A minibinder against a fungal cytochrome c oxidase copper chaperone

We began with a 94-residue helical minibinder, modelled against one helix and the following loop of a cytochrome c oxidase copper chaperone from leotiomyceta. All structures and binding effects here were computed, and none was measured.

Target: MSSSQQKSSVAAESCPAPSIATSEAASKPKPCCVCTQEKSKRDECMLFSNAANPSVDCKSTIDQYRTCMAGFGFKV

Starting design: SPHISRREMIRVIRENREYFEAIIRHMDAGDDEGNLEKIIELRSRLLSSEEGKRFLRRMHAMHEEEMKRLGGKLTGTEVIKLLIERFLRLIDNN

Predicted structure:
């Protein structure tokens, strides 16, 4: 049994579908693929705020995104 | 906004190219506190002029228009990237 050869495959996507959902937390989804609504609210606020320091104005959206990402094991 | 022309938009984008490129890098690479601090500084420079403030208001309106047009097909972050990529193409053509 020696004919294992890696076949090249086309994988040009940023957020592919996850393979299998398991109860094990050993593997995480990619950061780009979770909390996207929270990320969008944070990004929109930070970009379009009229405040000189948007981090203050947008604290609630920043905290909401941070909390959501922490649930997936990502520190943001 | 009726107060900013295409020529004025191109000037703002050209003068603030570093800011728009930094936003793209931040959105691609994820959150890095050093990058965010730099983006806030560059944003402050954009907003130091009336032309920059008008640009931001126009970009906000464009973002709302694109969000409506796309009907939820892209996230707000993805529409921001789309607009910035469009802006950078404008200065490459001029």
């Amino acid at each position: 049994m020696s004919s294992s050869q890696q076949k090249s495959s086309v994988a040009a996507e940023s957020c592919p579908a996850p393979s299998i959902a398991t109860s094990e937390a050993a593997s995480k989804p990619k950061p780009c693929c979770v909390c996207t609504q929270e990320k969008s609210k944070r990004d929109e606020c930070m970009l379009f705020s009229n405040a000189a320091n948007p981090s203050v104005d947008c604290k609630s959206t920043i905290d909401q995104y941070r909390t959501c990402m922490a649930g997936f094991g990502f520190k943001v | 906004s009726p107060h900013i022309s295409r020529r004025e938009m191109i000037r703002v984008i050209r003068e603030n190219r570093e800011y728009f490129e930094a936003i793209i890098r931040h959105m691609d690479a994820g959150d890095d506190e050093g990058n965010l601090e730099k983006i806030i500084e560059l944003r402050s420079r954009l907003l130091s002029s009336e032309e920059g403030k008008r640009f931001l208001r126009r970009m906000h309106a464009m973002h709302e228009e694109e969000m409506k047009r796309l009907g939820g097909k892209l996230t707000g972050t993805e529409v921001i990237k789309l607009l910035i990529e469009r802006f950078l193409r404008l200065i490459d053509n001029n």

Binder G76 and T77 hydrogen-bonded to target S40, and T77 also to target D43. Binder I80 lay across target D43, E44 and L47, while binder L56, M59, H60 and H63 gathered around target F48. Binder R43 reached the target's loop, bonding to its backbone at S49 and A51. Each mutant was made from the best design so far, which we called the template.

1. The L36A/L56A/I80E mutant was predicted to bind far less favorably than the template. No reliable pose emerged. Plausibly, binder E80 was repelled by target D43 and E44, but two leucines were trimmed as well, so the causes could not be separated.

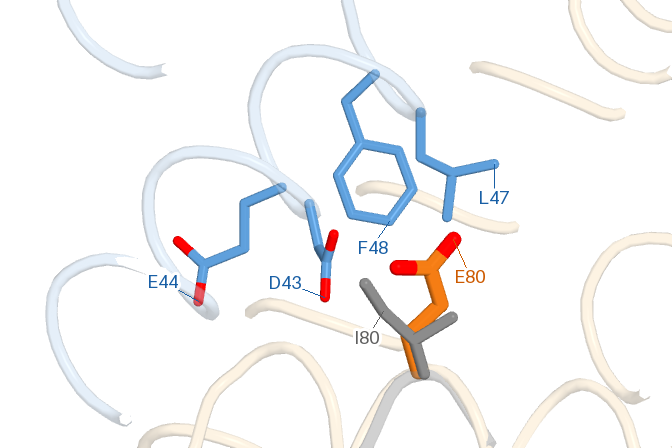
I80E laid onto the earlier pose, with the old side chain gray, the new one orange, and target D43, E44, L47 and F48 blue. Throughout, dashed lines are the polar contacts of just the one model drawn; the text counts only contacts that most of the models share.

2. With L56E, predicted binding came out far weaker. The leucine had rested on target F48; the glutamate only grazed target L47, and the binder shifted. A carboxylate probably suited neither these nonpolar side chains nor the nearby backbone carbonyls.

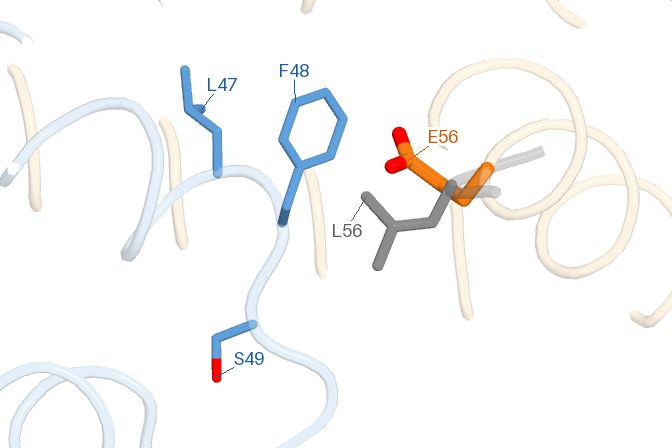
L56E beside target L47, F48 and S49.

3. When E15K was introduced, the modelled complex was about as tight as before. Neither residue at this helix 1 position held a lasting target contact, which probably explained why reversing the charge mattered little. The template stayed unchanged.

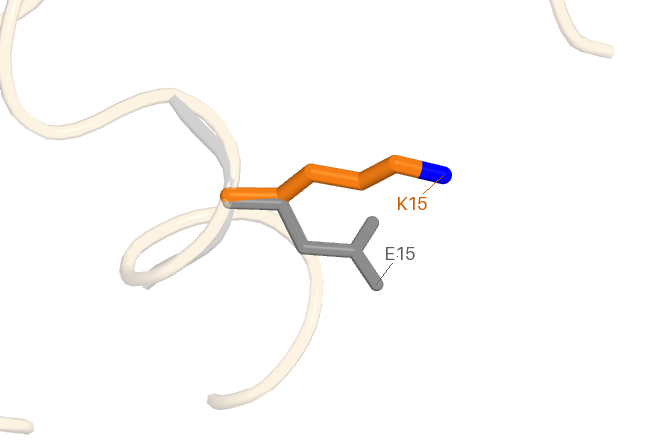
E15K, with the old binder laid onto the new pose and no target residue nearby.

4. I40F made predicted binding weaker. On binder helix 2, isoleucine had touched target P54, and phenylalanine added target M46. However, binder M59 lost target L47 and binder I80 lost target D43, suggesting that the larger ring disturbed the fit elsewhere.

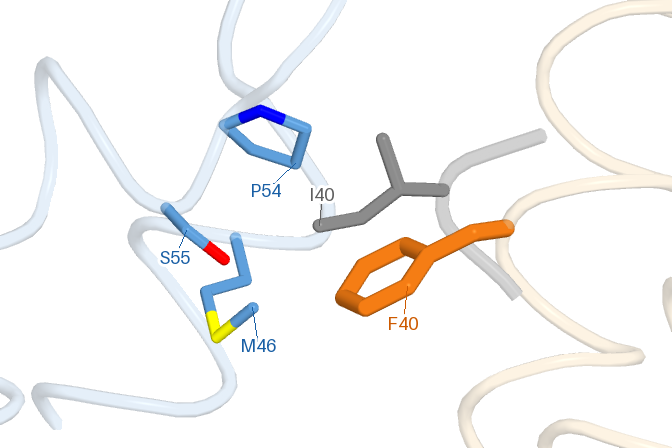
I40F beside target M46, P54 and S55.

5. For T77Y, the predicted interface was worse than the template's. On binder helix 4, tyrosine still bonded to target D43, and its backbone found target E44. But the binder moved, and its residues 76 and 77 lost their hydrogen bonds to target S40. The ring was probably too bulky for threonine's place.

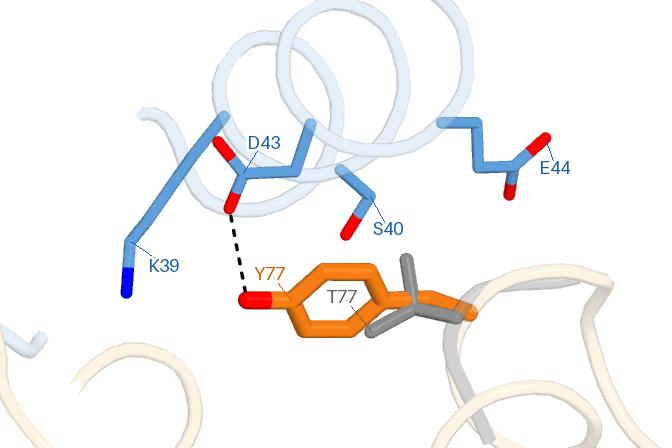
T77Y near target K39, S40, D43 and E44, with the old binder laid onto the new pose.

6. Next, R43K: computed binding held roughly steady. This helix 2 lysine gave up target A51 and P54 but bonded to the backbone of target M46, L47 and S49. One long hydrogen-bond donor apparently could replace another, and the template kept arginine.

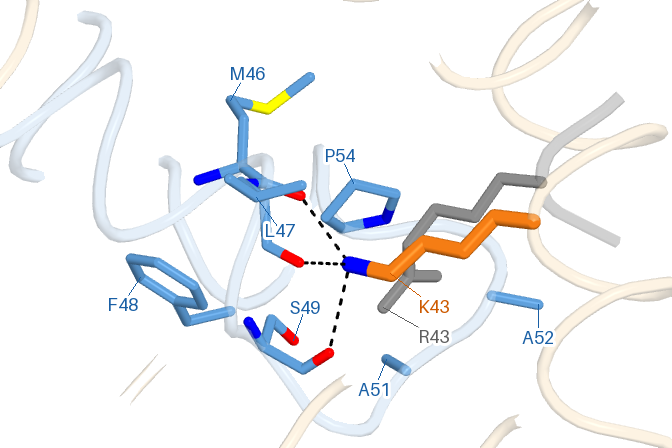
R43K beside target M46, L47, S49, A51 and A52.

7. The R43G mutant was predicted to bind far less favorably than the template. Glycine kept none of arginine's contacts with the target's loop, and binder T77 lost its hydrogen bond to target D43. Losing the loop anchor was a likely cause, although glycine may also have loosened the helix.

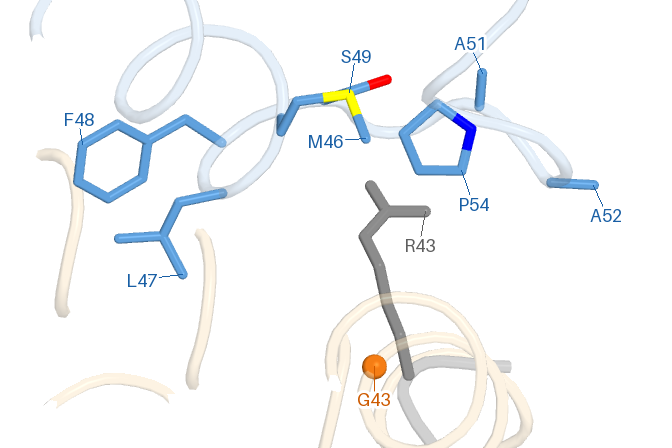
R43G beside target S49, A51 and P54.

8. With I23L/R43Q/T77S, predicted binding came out far weaker. In a shifted pose, binder L23 pressed more fully on target L47, but binder Q43 left the loop for the backbone of target M46. Binder S77 kept bonds to target S40 and D43, though not the side-chain bond to S40. Either loss could have contributed.

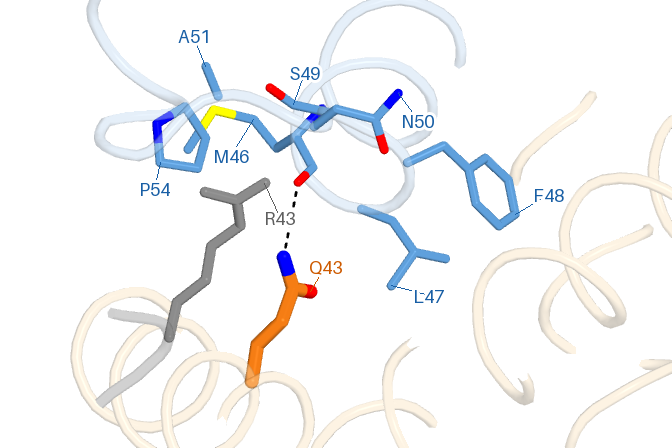
R43Q beside target M46, L47, S49 and A51.

9. When L36R/T77I/I80W was introduced, the modelled complex was far weaker, and its pose was too uncertain to interpret. Isoleucine lacked the hydroxyl that binder T77 had offered target S40 and D43, and tryptophan may have crowded the target's helix, but no single change could be blamed.

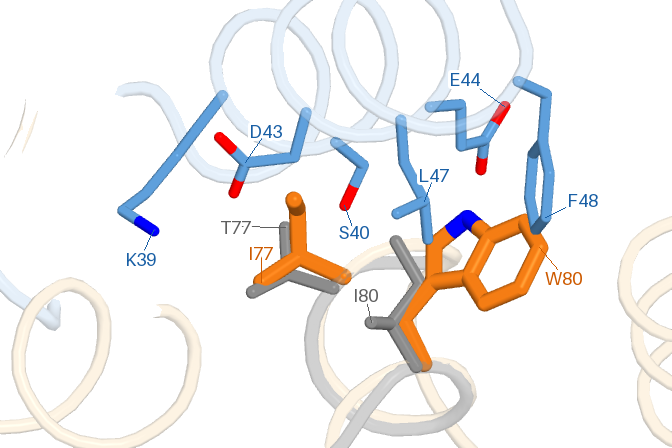
T77I/I80W laid onto the earlier pose near target S40, D43, E44 and L47.

10. D31N/L36V/R43Y made predicted binding far weaker, again without a dependable pose. The changes removed the charge that had paired binder D31 with target R42, along with the arginine that had held the loop. Their separate costs remained unknown.

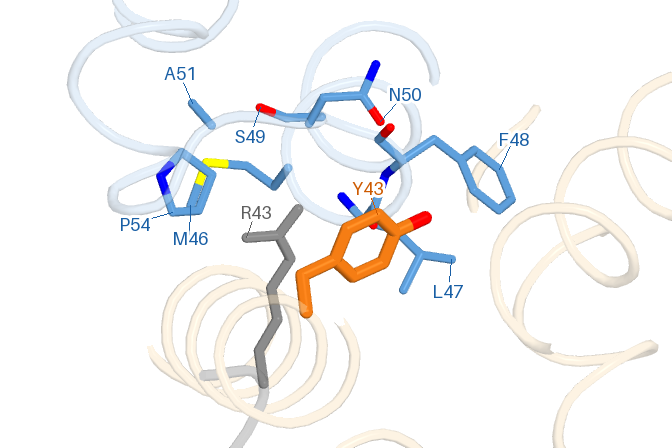
R43Y laid onto the earlier pose near target S49, A51 and P54.

11. For I39K, the predicted interface was better than the template's, and this mutant became the new template. Neither residue at this helix 2 position touched the target steadily. The only gain was a backbone hydrogen bond from binder M27 to the target's own K39, so the contacts did not clearly explain the result.

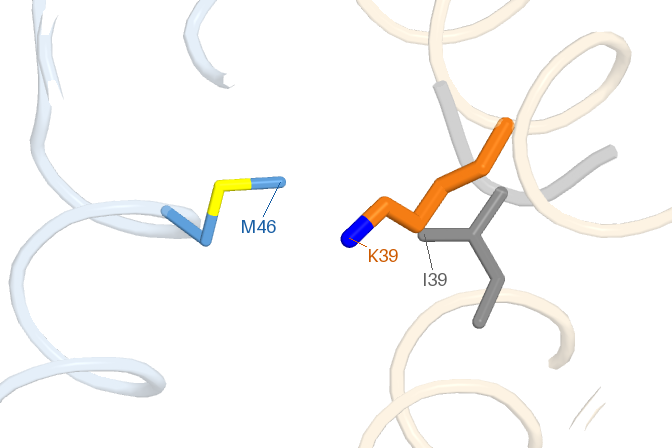
I39K near target M46.

12. Then H60K: computed binding stayed about level, and the change was not kept. On binder helix 3, lysine leaned on target F48 as histidine had, presumably through its hydrocarbon stem.

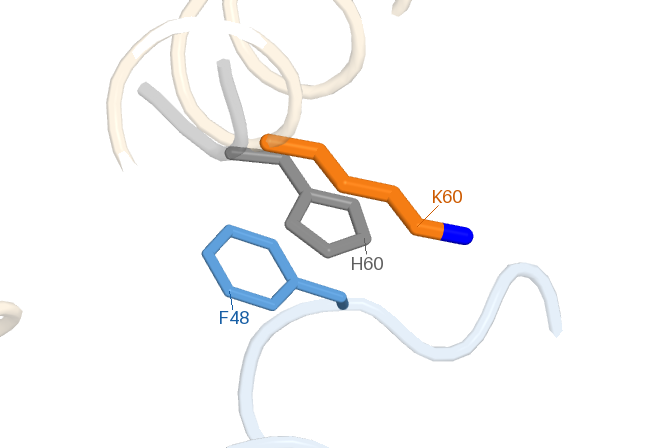
H60K beside target F48.

13. The R43N/E50P/L56K mutant was predicted to bind more favorably, and it became the template, with I39K retained. Binder N43 kept arginine's contacts with target A51 and P54. Binder K56 traded packing on target F48 for hydrogen bonds to the backbone of target L47 and S49, while binder P50, like the glutamate before it, made no lasting contact. Along helix 2, binder L36 met target R42, binder K39 formed a salt bridge with target D43, and binder L47 met target N50. Two donors apparently now shared arginine's job, though none of the three changes was tested alone.

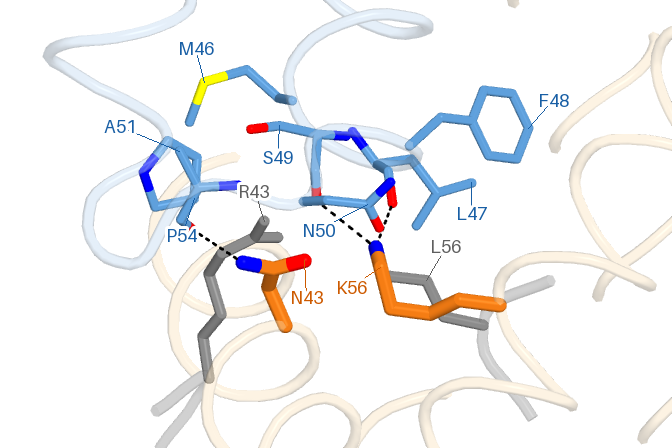
R43N/L56K beside target L47, F48, S49, A51 and P54.

14. With N43Q, predicted binding came out weaker. Glutamine lost the bond to target A51 and merely brushed the surrounding residues. The binder shifted, breaking the salt bridge between its K39 and target D43. One extra methylene seemed enough to misplace the amide.

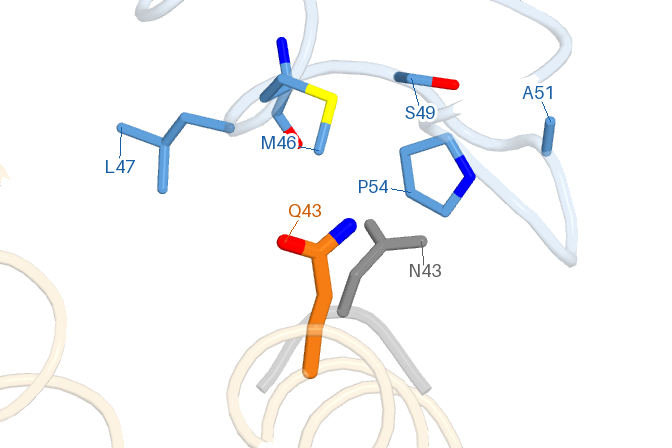
N43Q beside target M46, L47, S49, A51 and P54.

15. When T77A was introduced, the modelled complex was weaker. Alanine kept the backbone bond to target S40 but lost the side-chain bonds to target S40 and D43. Farther away, binder N43 let go of target A51 and P54, suggesting that threonine's hydroxyl helped seat the wider interface.

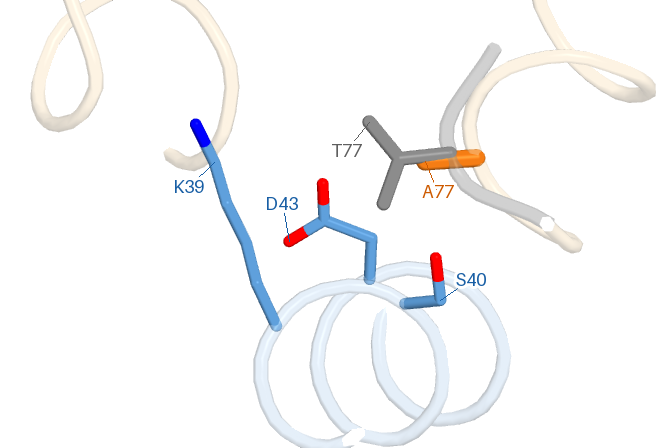
T77A beside target K39, S40 and D43.

16. M59L made predicted binding weaker. Both residues sat on helix 3 against target L47 and F48, so the contacts offered no explanation. Perhaps flexible methionine fitted that surface better than branched leucine.

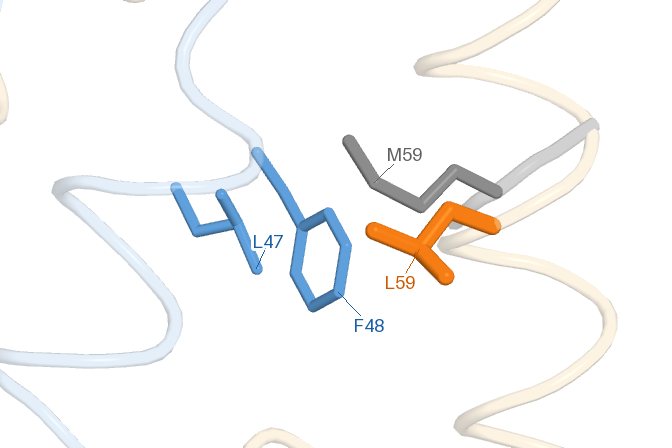
M59L beside target L47 and F48.

The best design overall was mutant 13, which carried I39K/R43N/E50P/L56K. It was predicted to bind better than the starting design, with a confidently modelled interface.

Final design: SPHISRREMIRVIRENREYFEAIIRHMDAGDDEGNLEKKIELNSRLLSSPEGKRFKRRMHAMHEEEMKRLGGKLTGTEVIKLLIERFLRLIDNN

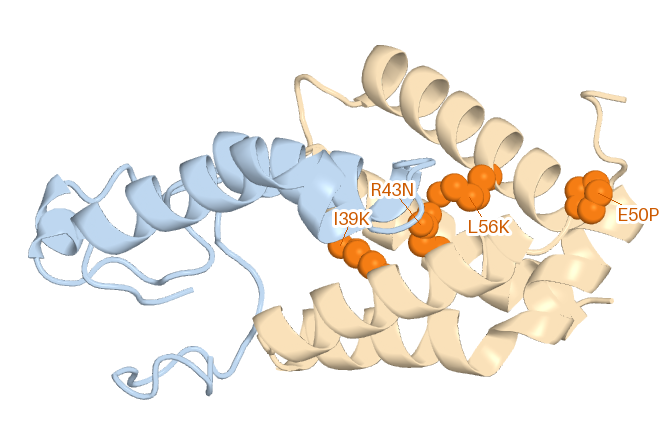
The final complex, with the target pale blue, the binder pale orange and side chains that differ from the start as orange spheres.

So what did this target want from a binder? Along its helix, the predictions favored threonine at binder position 77, bonding to target S40 and D43 with support from the backbone of binder G76. Around target L47 and F48, they favored packing by binder M59, I80, H60 and H63, with lysine tolerated at position 60. Complementary charges completed the final model, with binder D32 facing target R42 and binder K39 facing target D43.

At the target's loop, the predictions favored hydrogen-bond donors that reached the backbone: arginine or lysine at binder position 43, or, in the best design, asparagine there with lysine at 56. They disfavored glycine or glutamine at binder position 43, glutamate at 56, phenylalanine at 40, leucine at 59, and alanine or tyrosine at 77. Glutamate and tryptophan at binder position 80 appeared only alongside other changes, so the case against them was less certain.